# Side-chain substitutions in a nanobody against a bacterial phosphatase

The target was a bacterial protein-tyrosine-phosphatase.

Target sequence: MVKIIFICHGNICRSPMCESVMKELVRREGLENEFVIASAATTTEEIGHDVHRGTKEELRKHDIPFEPRRARQLTRDEYEDWDYIVAMDTENMEDIPYIIGADKEHKVHRLMEYCGENRDVADPWYTGNFAKTYDDVLRGCRALLEKIKNEK

Starting nanobody, numbered sequentially along the chain: QVQLQESGGGLVQAGGSLRLSCTTSGFTDDYGPDSWFRQAPGEEREFVGEIFVGSDRTRYADSVKGRFTISRDNAKNTFYLQMNSLKTEDTAVYYCARTVAVRRGGSYEVEFPWGQGTQVTVSS

This is the structural model for those sequences.
């Protein structure tokens, strides 16, 4: 069982998109029973809010299913529950240690690092560009899935 | 059973200051940050700010940044919202909240209990 949590600022745009895309990727390969996939926020700012409309629209454009869910914050005790803690940007990387403490097992990485790139997934709440965010999310999630499969 | 109770609301003139308190009880874990939210009539509840567990790291909404400060007194199970340079648009019911993680059946359920709220009215 491989356990992955995606993290962004508010858990309404980027990390829910990652969650849905990764779930669909593993489902298409018949691996859905081998994965636990979730998402959470670094902040309380959007707790209880639905996935952003722009994220929903982008997922629908690509025929990616998603279920109703509400934003939540990452919690301190969760560190031990996850094999992969995948952040979107540098702000997330700075915030996560204040939540979970030291990353002793080196679980925390930015999504695009799995593509070998030293860059952030931009926040479409500010950029307005959900399509660009989707492209990054898809590339990152594919690279992460391939890494996991090769370690088996 | 967890409880949060806000106090310290009232009427204040624009430019004035007010300090809200949130007293907590029934919490057995020190999870998640302590947060303040507000809701004006006919509007959705709006994030005001938070203070992270075990540190002095804080975050504020842009509309209050530089005017509001959150602090915590763990000995009294209380955290505070210091509001300075108040504006009429700060008029709202203010709520405190704290994230609580509950493990049930091997999965996390995250809860976000709220207080009852305290009215802040800023007159011109």
């Amino acid at each position: 069982m491989v356990k992955i949590i995606f993290i962004c600022h508010g858990n309404i745009c980027r990390s829910p998109m990652c969650e849905s895309v990764m779930k669909e990727l593993v489902r298409r390969e018949g691996l859905e029973n081998e994965f636990v996939i979730a998402s959470a926020a670094t902040t309380t700012e959007e707790i209880g809010h639905d996935v952003h409309r722009g994220t929903k629209e982008e997922l629908r454009k690509h025929d990616i299913p998603f279920e109703p869910r509400r934003a939540r914050q990452l919690t301190r005790d969760e560190y031990e529950d996850w094999d992969y803690i995948v952040a979107m940007d540098t702000e997330n990387m700075e915030d996560i240690p204040y939540i979970i403490g030291a990353d002793k097992e080196h679980k925390v990485h930015r999504l695009m690092e799995y593509c070998g790139e030293n860059r952030d997934v931009a926040d479409p709440w500010y950029t307005g560009n959900f399509a660009k965010t989707y492209d990054d999310v898809l590339r990152g999630c594919r690279a992460l899935l391939e890494k996991i499969k090769n370690e088996k | 059973q967890v409880q949060l109770q806000e106090s310290g609301g009232g009427l204040v003139q624009a430019g004035g200051s007010l300090r809200l308190s949130c007293t907590t009880s029934g919490f057995t874990d020190d999870y998640g940050p302590d947060s303040w939210f507000r809701q004006a009539p006919g509007e959705e509840r709006e994030f005001v700010g938070e203070i992270f567990v075990g540190s002095d790291r804080t975050r504020y909404a842009d509309s209050v940044k530089g005017r509001f400060t959150i602090s915590r007194d763990n000995a009294k199970n209380t955290f505070y919202l210091q509001m300075n340079s108040l504006k009429t648009e700060d008029t709202a019911v203010y709520y405190c909240a704290r994230t609580v993680a509950v493990r049930r059946g091997g999965s996390y359920e995250v809860e976000f209990p709220w207080g009852q709220g305290t009215q802040v009215t800023v007159s011109s």

Nothing was measured at the bench; all structures and effects on binding were computed predictions.

## 1. Positions 50 and 59

The predicted binding call for E to N at position 50 with R to Q at position 59 was a large loss. In the template, initially the starting nanobody, CDR2 residue E50 hydrogen-bonded to target T44, while R59 formed salt bridges with target E91 and D95. The candidate could not be placed reliably. Removing the charge facing those carboxylates plausibly hurt, although neither substitution was tried alone.

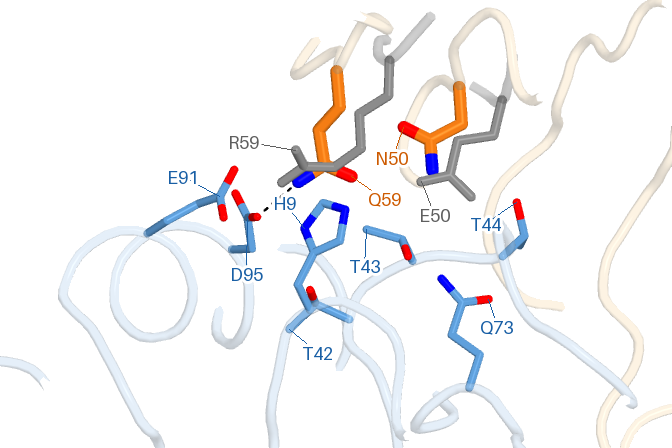
R to Q at position 59 and E to N at position 50 (old side chains gray, new orange), with target T43, T44, E91 and D95 in blue. Each close-up shows one of several predicted models, with close polar atoms joined by dashes; the text follows the consensus of the predictions, so the two can differ.

## 2. Positions 31, 103 and 112

As for Y to P at position 31, R to S at position 103 and F to W at position 112, the binder ended up with far worse predicted binding. Y31 had hydrogen-bonded to target D77, R103 had paired with target D81, and F112 had rested against target T44 and I47. With no trustworthy pose for the candidate, the damage could not be apportioned.

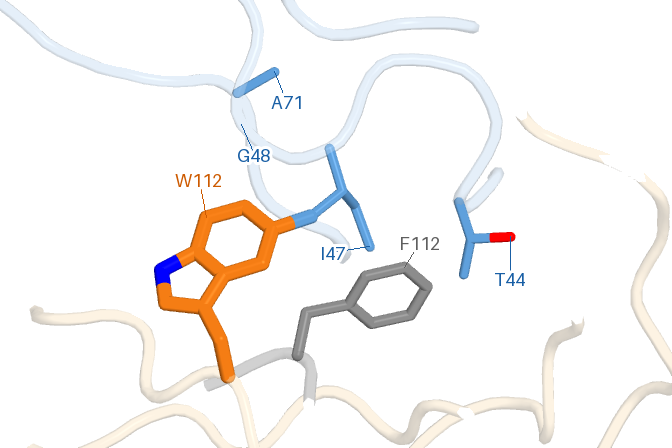
F to W at position 112, beside target T44, I47, G48 and A71.

## 3. Positions 108, 110 and 112

Together, Y to R at position 108, V to E at position 110 and F to V at position 112 greatly weakened predicted affinity. In the template's CDR3, Y108 lay against target D77, E78 and D81, and V110 against target R72. The new charges looked complementary on paper, yet no convincing complex emerged. Lost nonpolar packing, including that of the F112 ring, may have outweighed any attraction.

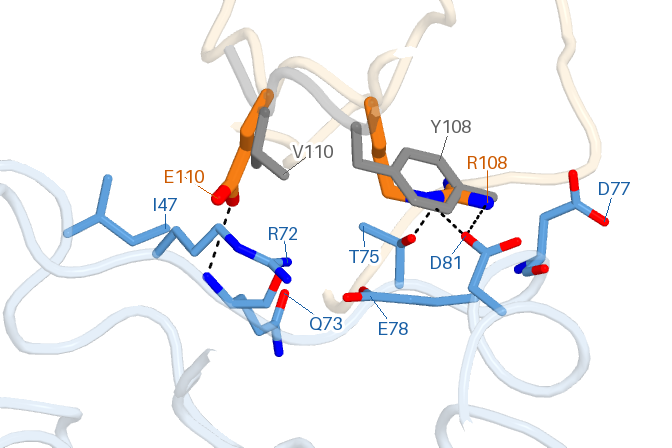
Y to R at position 108 and V to E at position 110, near target R72, D77, E78 and D81.

## 4. Positions 35, 57 and 108

Once S to N at position 35, R to Y at position 57 and Y to G at position 108 were made, binding was expected to fall far below the template's. S35 had hydrogen-bonded to target T44, and R57 had made a salt bridge to target D95 while lying against Y98. Tyrosine could not supply that charge, and glycine left no side chain at 108, but the pose was too uncertain to identify a cause.

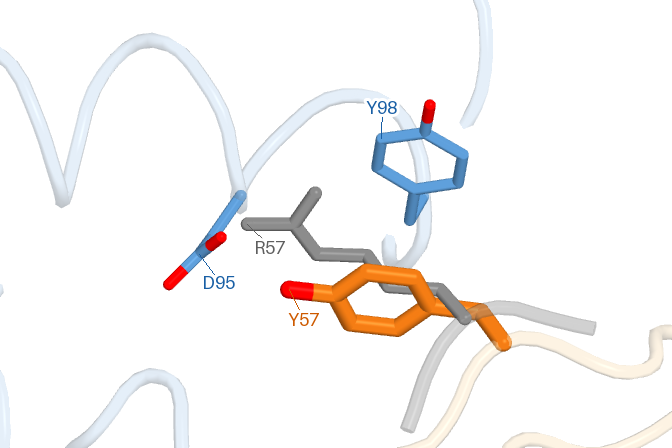
R to Y at position 57, laid onto the template's pose beside target D95 and Y98.

## 5. Position 103

In the presence of R to K at position 103, modelled binding appeared diminished. Lysine kept the charge that R103 had offered target D81, but the binder's placement became doubtful. Charge alone therefore seemed insufficient; arginine's reach and its flat, hydrogen-bonding guanidinium group probably suited this carboxylate better.

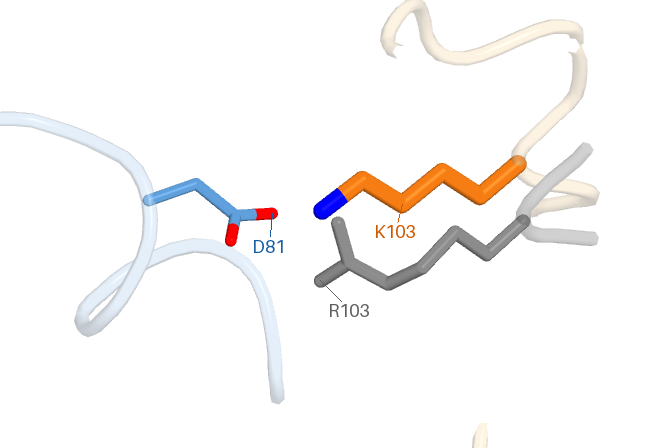
R to K at position 103, with target D81.

## 6. Positions 32, 52 and 112

With G to I at position 32, F to D at position 52 and F to Y at position 112 engineered in, the target was predicted to find the binder a far looser partner. G32 had only grazed target Q73, whereas F52 had packed against target Y98. No dependable pose was found. Aspartate near acidic target D95 was one suspect, but added bulk at 32 or a hydroxyl at 112 could also have contributed.

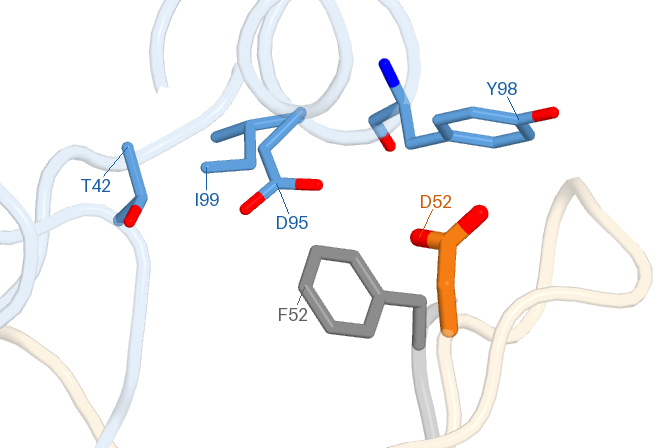
F to D at position 52, laid onto the template's pose among target T42, D95, Y98 and I99.

## 7. Position 112

The computed binding call for F to K at position 112 was a large loss. Phenylalanine had covered target T44 and I47, and with lysine the binder had no well-defined placement. This single substitution suggested that the threonine methyl and isoleucine side chain needed a nonpolar face, which a flexible, charged residue supplied poorly.

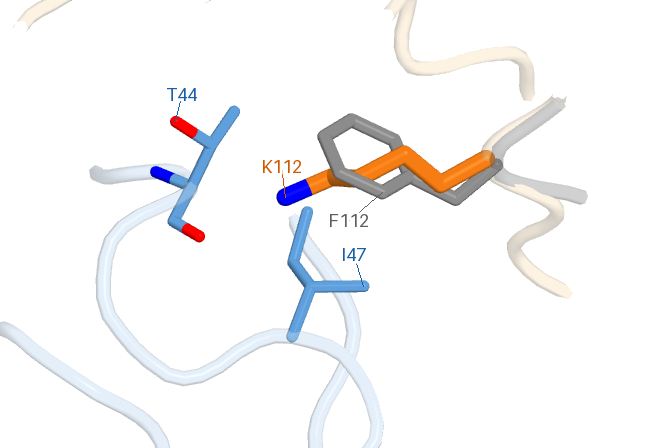
F to K at position 112, laid onto the template's pose beside target T44 and I47.

## 8. Positions 59 and 108

As for R to L at position 59 with Y to R at position 108, the binder ended up binding far worse in the prediction. Leucine could not reproduce the salt bridges from R59 to target E91 and D95, and no reliable structure showed whether R108 reached the target's acidic residues. Both candidates lacking R59 fared badly, but so did both carrying R108, leaving the blame unresolved.

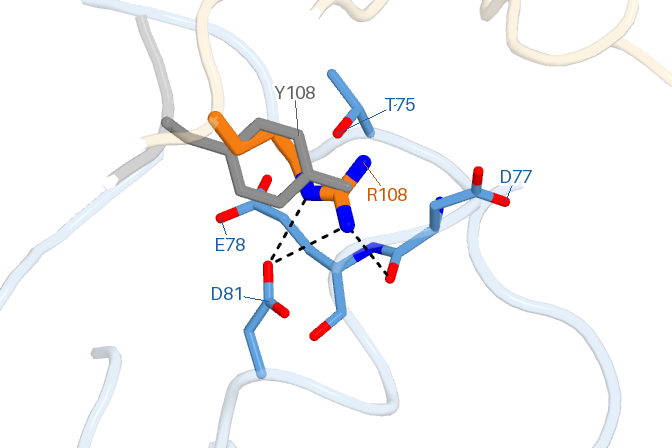
Y to R at position 108, near target T75, D77, E78 and D81.

## 9. Positions 57 and 110

Combining R to P at position 57 with V to P at position 110 sharply weakened computed affinity. The side chains that had engaged target D95, Y98 and R72 were replaced, and the pose became uncertain. Proline also restricts the backbone and lacks an amide hydrogen, so either loop may have been distorted. The starting nanobody remained the template.

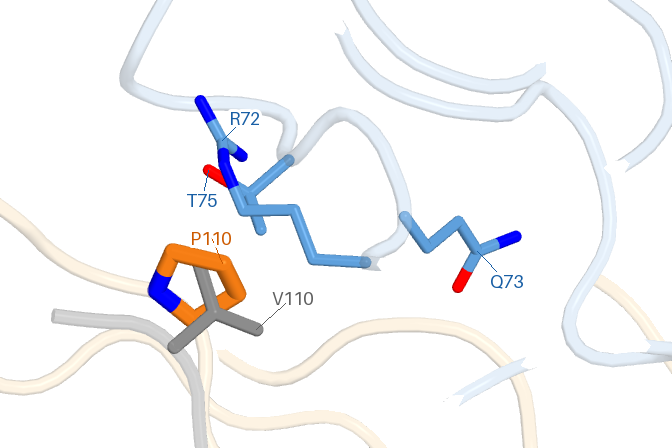
V to P at position 110, laid onto the template's pose near target R72, Q73 and T75.

## 10. Position 108

Once Y to L at position 108 was made, binding was expected to rise far above the template's. Tyrosine had packed against target D77, E78 and D81 and hydrogen-bonded to the backbone of D77 and E78; leucine simply rested on E78. Those reduced contacts did not explain the gain, though a smaller, uncharged side chain may have let CDR3 settle more comfortably. This candidate became the template.

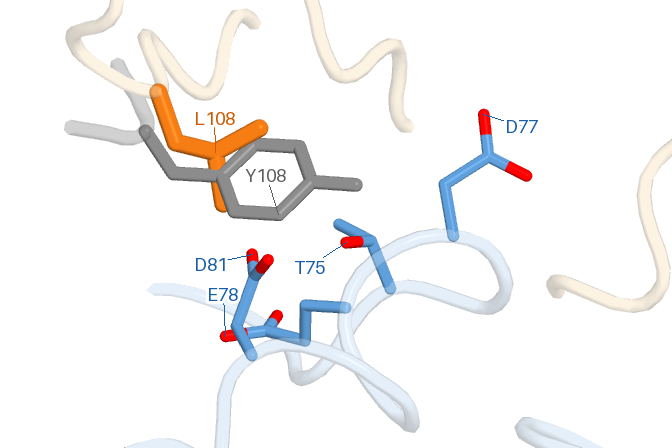
Y to L at position 108, near target T75, D77, E78 and D81.

## 11. Position 110

In the presence of V to I at position 110, predicted binding appeared greatly diminished. In the new template, V110 fitted against target R72 and T75, whereas the isoleucine candidate could not be positioned with confidence. Such sensitivity to one extra carbon suggested a snug site, and valine stayed.

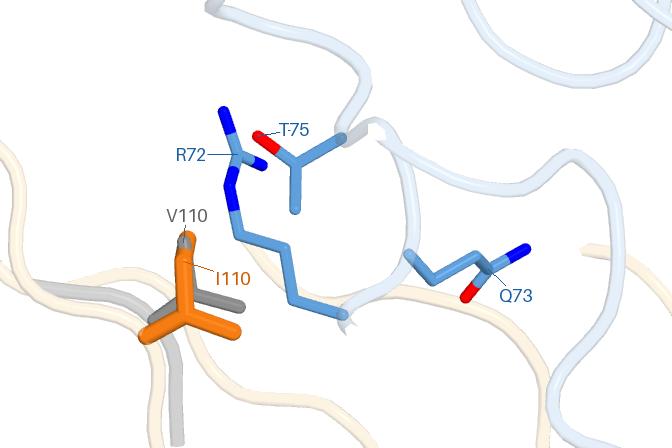
V to I at position 110, beside target R72, Q73 and T75.

## 12. Position 112

With F to L at position 112 built in, the target was predicted to find the binder a much looser partner. Leucine preserved hydrophobicity, yet gave no credible pose. Taken with the lysine result, this implied that target T44 and I47 favored the size and flat shape of the phenyl ring, which was retained.

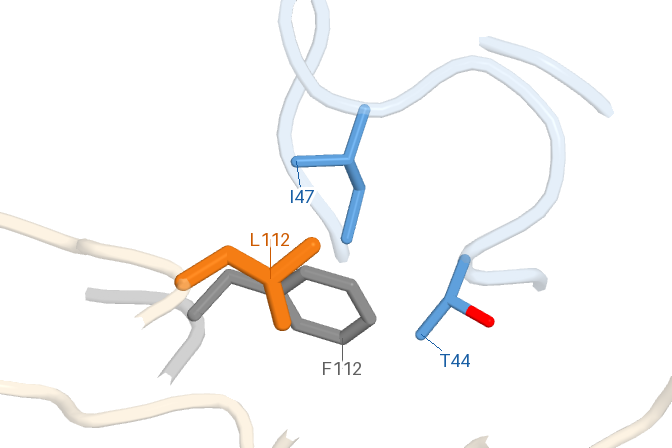
F to L at position 112, with target T44 and I47.

## 13. Positions 52 and 100

The predicted binding call for F to Y at position 52 with V to N at position 100 was a gain. F52 had packed against target D95, Y98 and I99. Tyrosine kept the packing on Y98 and I99 and added a hydrogen bond to the backbone of target T42. Neither residue at 100 touched the target consistently, making the new hydroxyl the likelier explanation, although an indirect effect through CDR3 remained possible. Both substitutions entered the template.

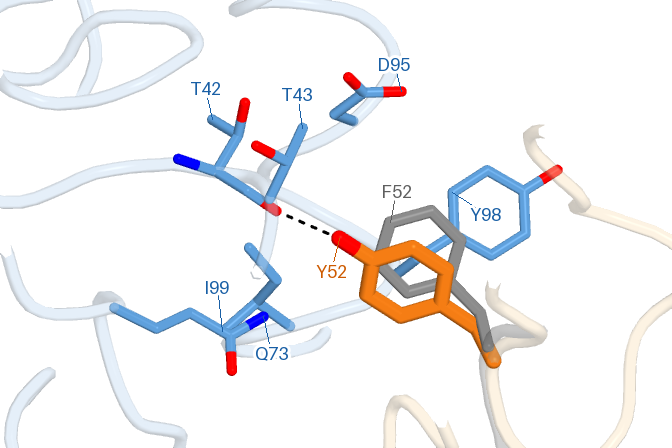
F to Y at position 52, among target T42, D95, Y98 and I99.

## 14. Position 54

As for G to V at position 54, the binder ended up with worse modelled binding. Glycine had made no lasting contact, while valine leaned on target Y98, so the contacts alone did not account for the loss. A branched residue may have strained CDR2 in this sequence context. The template was unchanged.

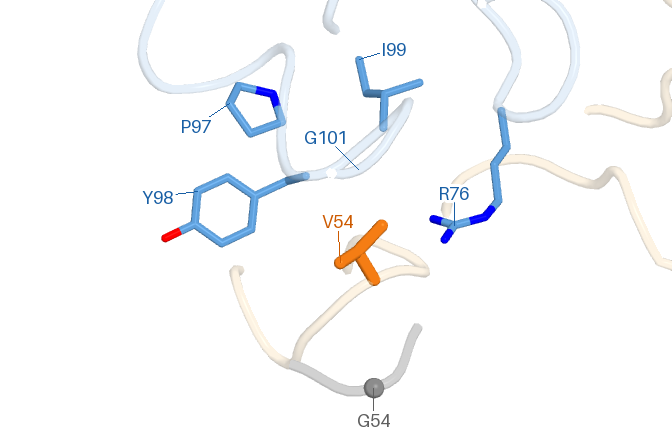
G to V at position 54, with the template laid onto the new pose near target R76, P97, Y98 and I99.

## 15. Positions 54, 55 and 99

Together, G to V at position 54, S to G at position 55 and T to P at position 99 improved predicted affinity. V54 now formed a main-chain hydrogen bond with the backbone of target Y98 as well as packing against it, while G55 gave up serine's contact with that residue. P99 traded threonine's hydrogen bond to target Q73 for packing against T44 and Q73. In CDR1, D29 gained a hydrogen bond to target R76 and D30 gained bonds to target T75 and R76, while Y31 stopped packing against R76.

Since V54 alone had been unfavorable, G55, P99 or both made the difference. Perhaps the neighboring glycine gave CDR2 the freedom to accommodate valine. All three substitutions were kept.

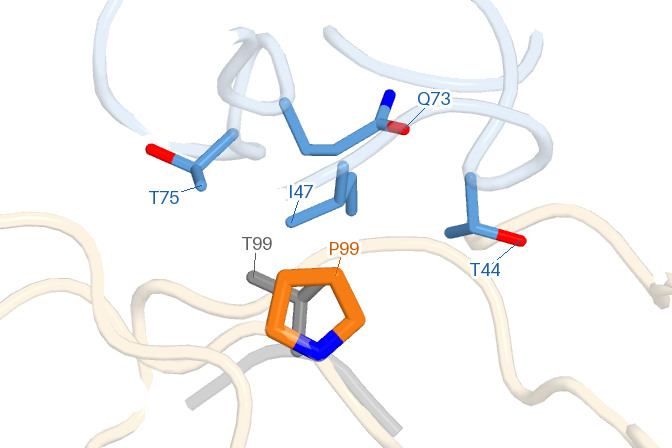
T to P at position 99, near target T44, I47, Q73 and T75.

## The final design and the target's preferences

The last candidate was the best overall: QVQLQESGGGLVQAGGSLRLSCTTSGFTDDYGPDSWFRQAPGEEREFVGEIYVVGDRTRYADSVKGRFTISRDNAKNTFYLQMNSLKTEDTAVYYCARPNAVRRGGSLEVEFPWGQGTQVTVSS

It differed from the start by Y52, V54, G55, P99, N100 and L108, and was predicted to bind far better, through a confidently modelled interface.

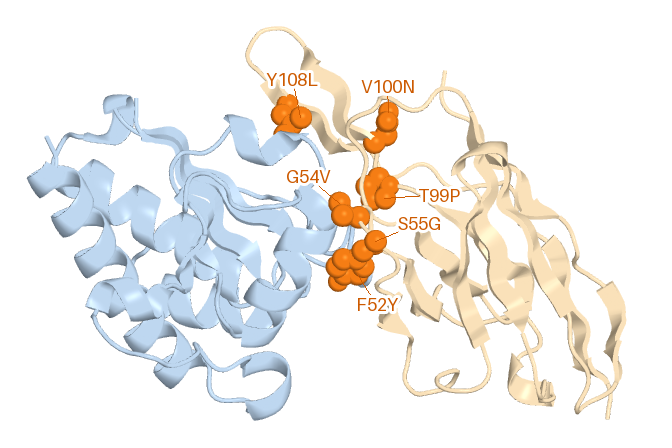
The whole final complex, with the target pale blue, the binder pale orange and side chains that differ from the start as orange spheres.

The predictions favored a binder that surrounded target T44, with hydrogen bonds from S35 and E50 and packing from P33, F37, P99 and F112. They favored arginines at 57 and 59 facing target E91, E94 and D95, and at 103 facing D81. Among these residues, only F112 and R103 were supported by single substitutions. Near target Y98, the preferred design offered a hydrogen-bonding aromatic at 52 and valine at 54, the latter favored only alongside G55 and P99. In CDR3, compact aliphatic side chains did best: leucine at 108 against target E78, and valine at 110 against R72 and T75.

The predictions argued against replacing F112, enlarging V110 or exchanging R103 for lysine. Less directly, because the evidence came from combined substitutions, they also discouraged removing the CDR2 arginines, placing an acid at 52 or putting arginine at 108.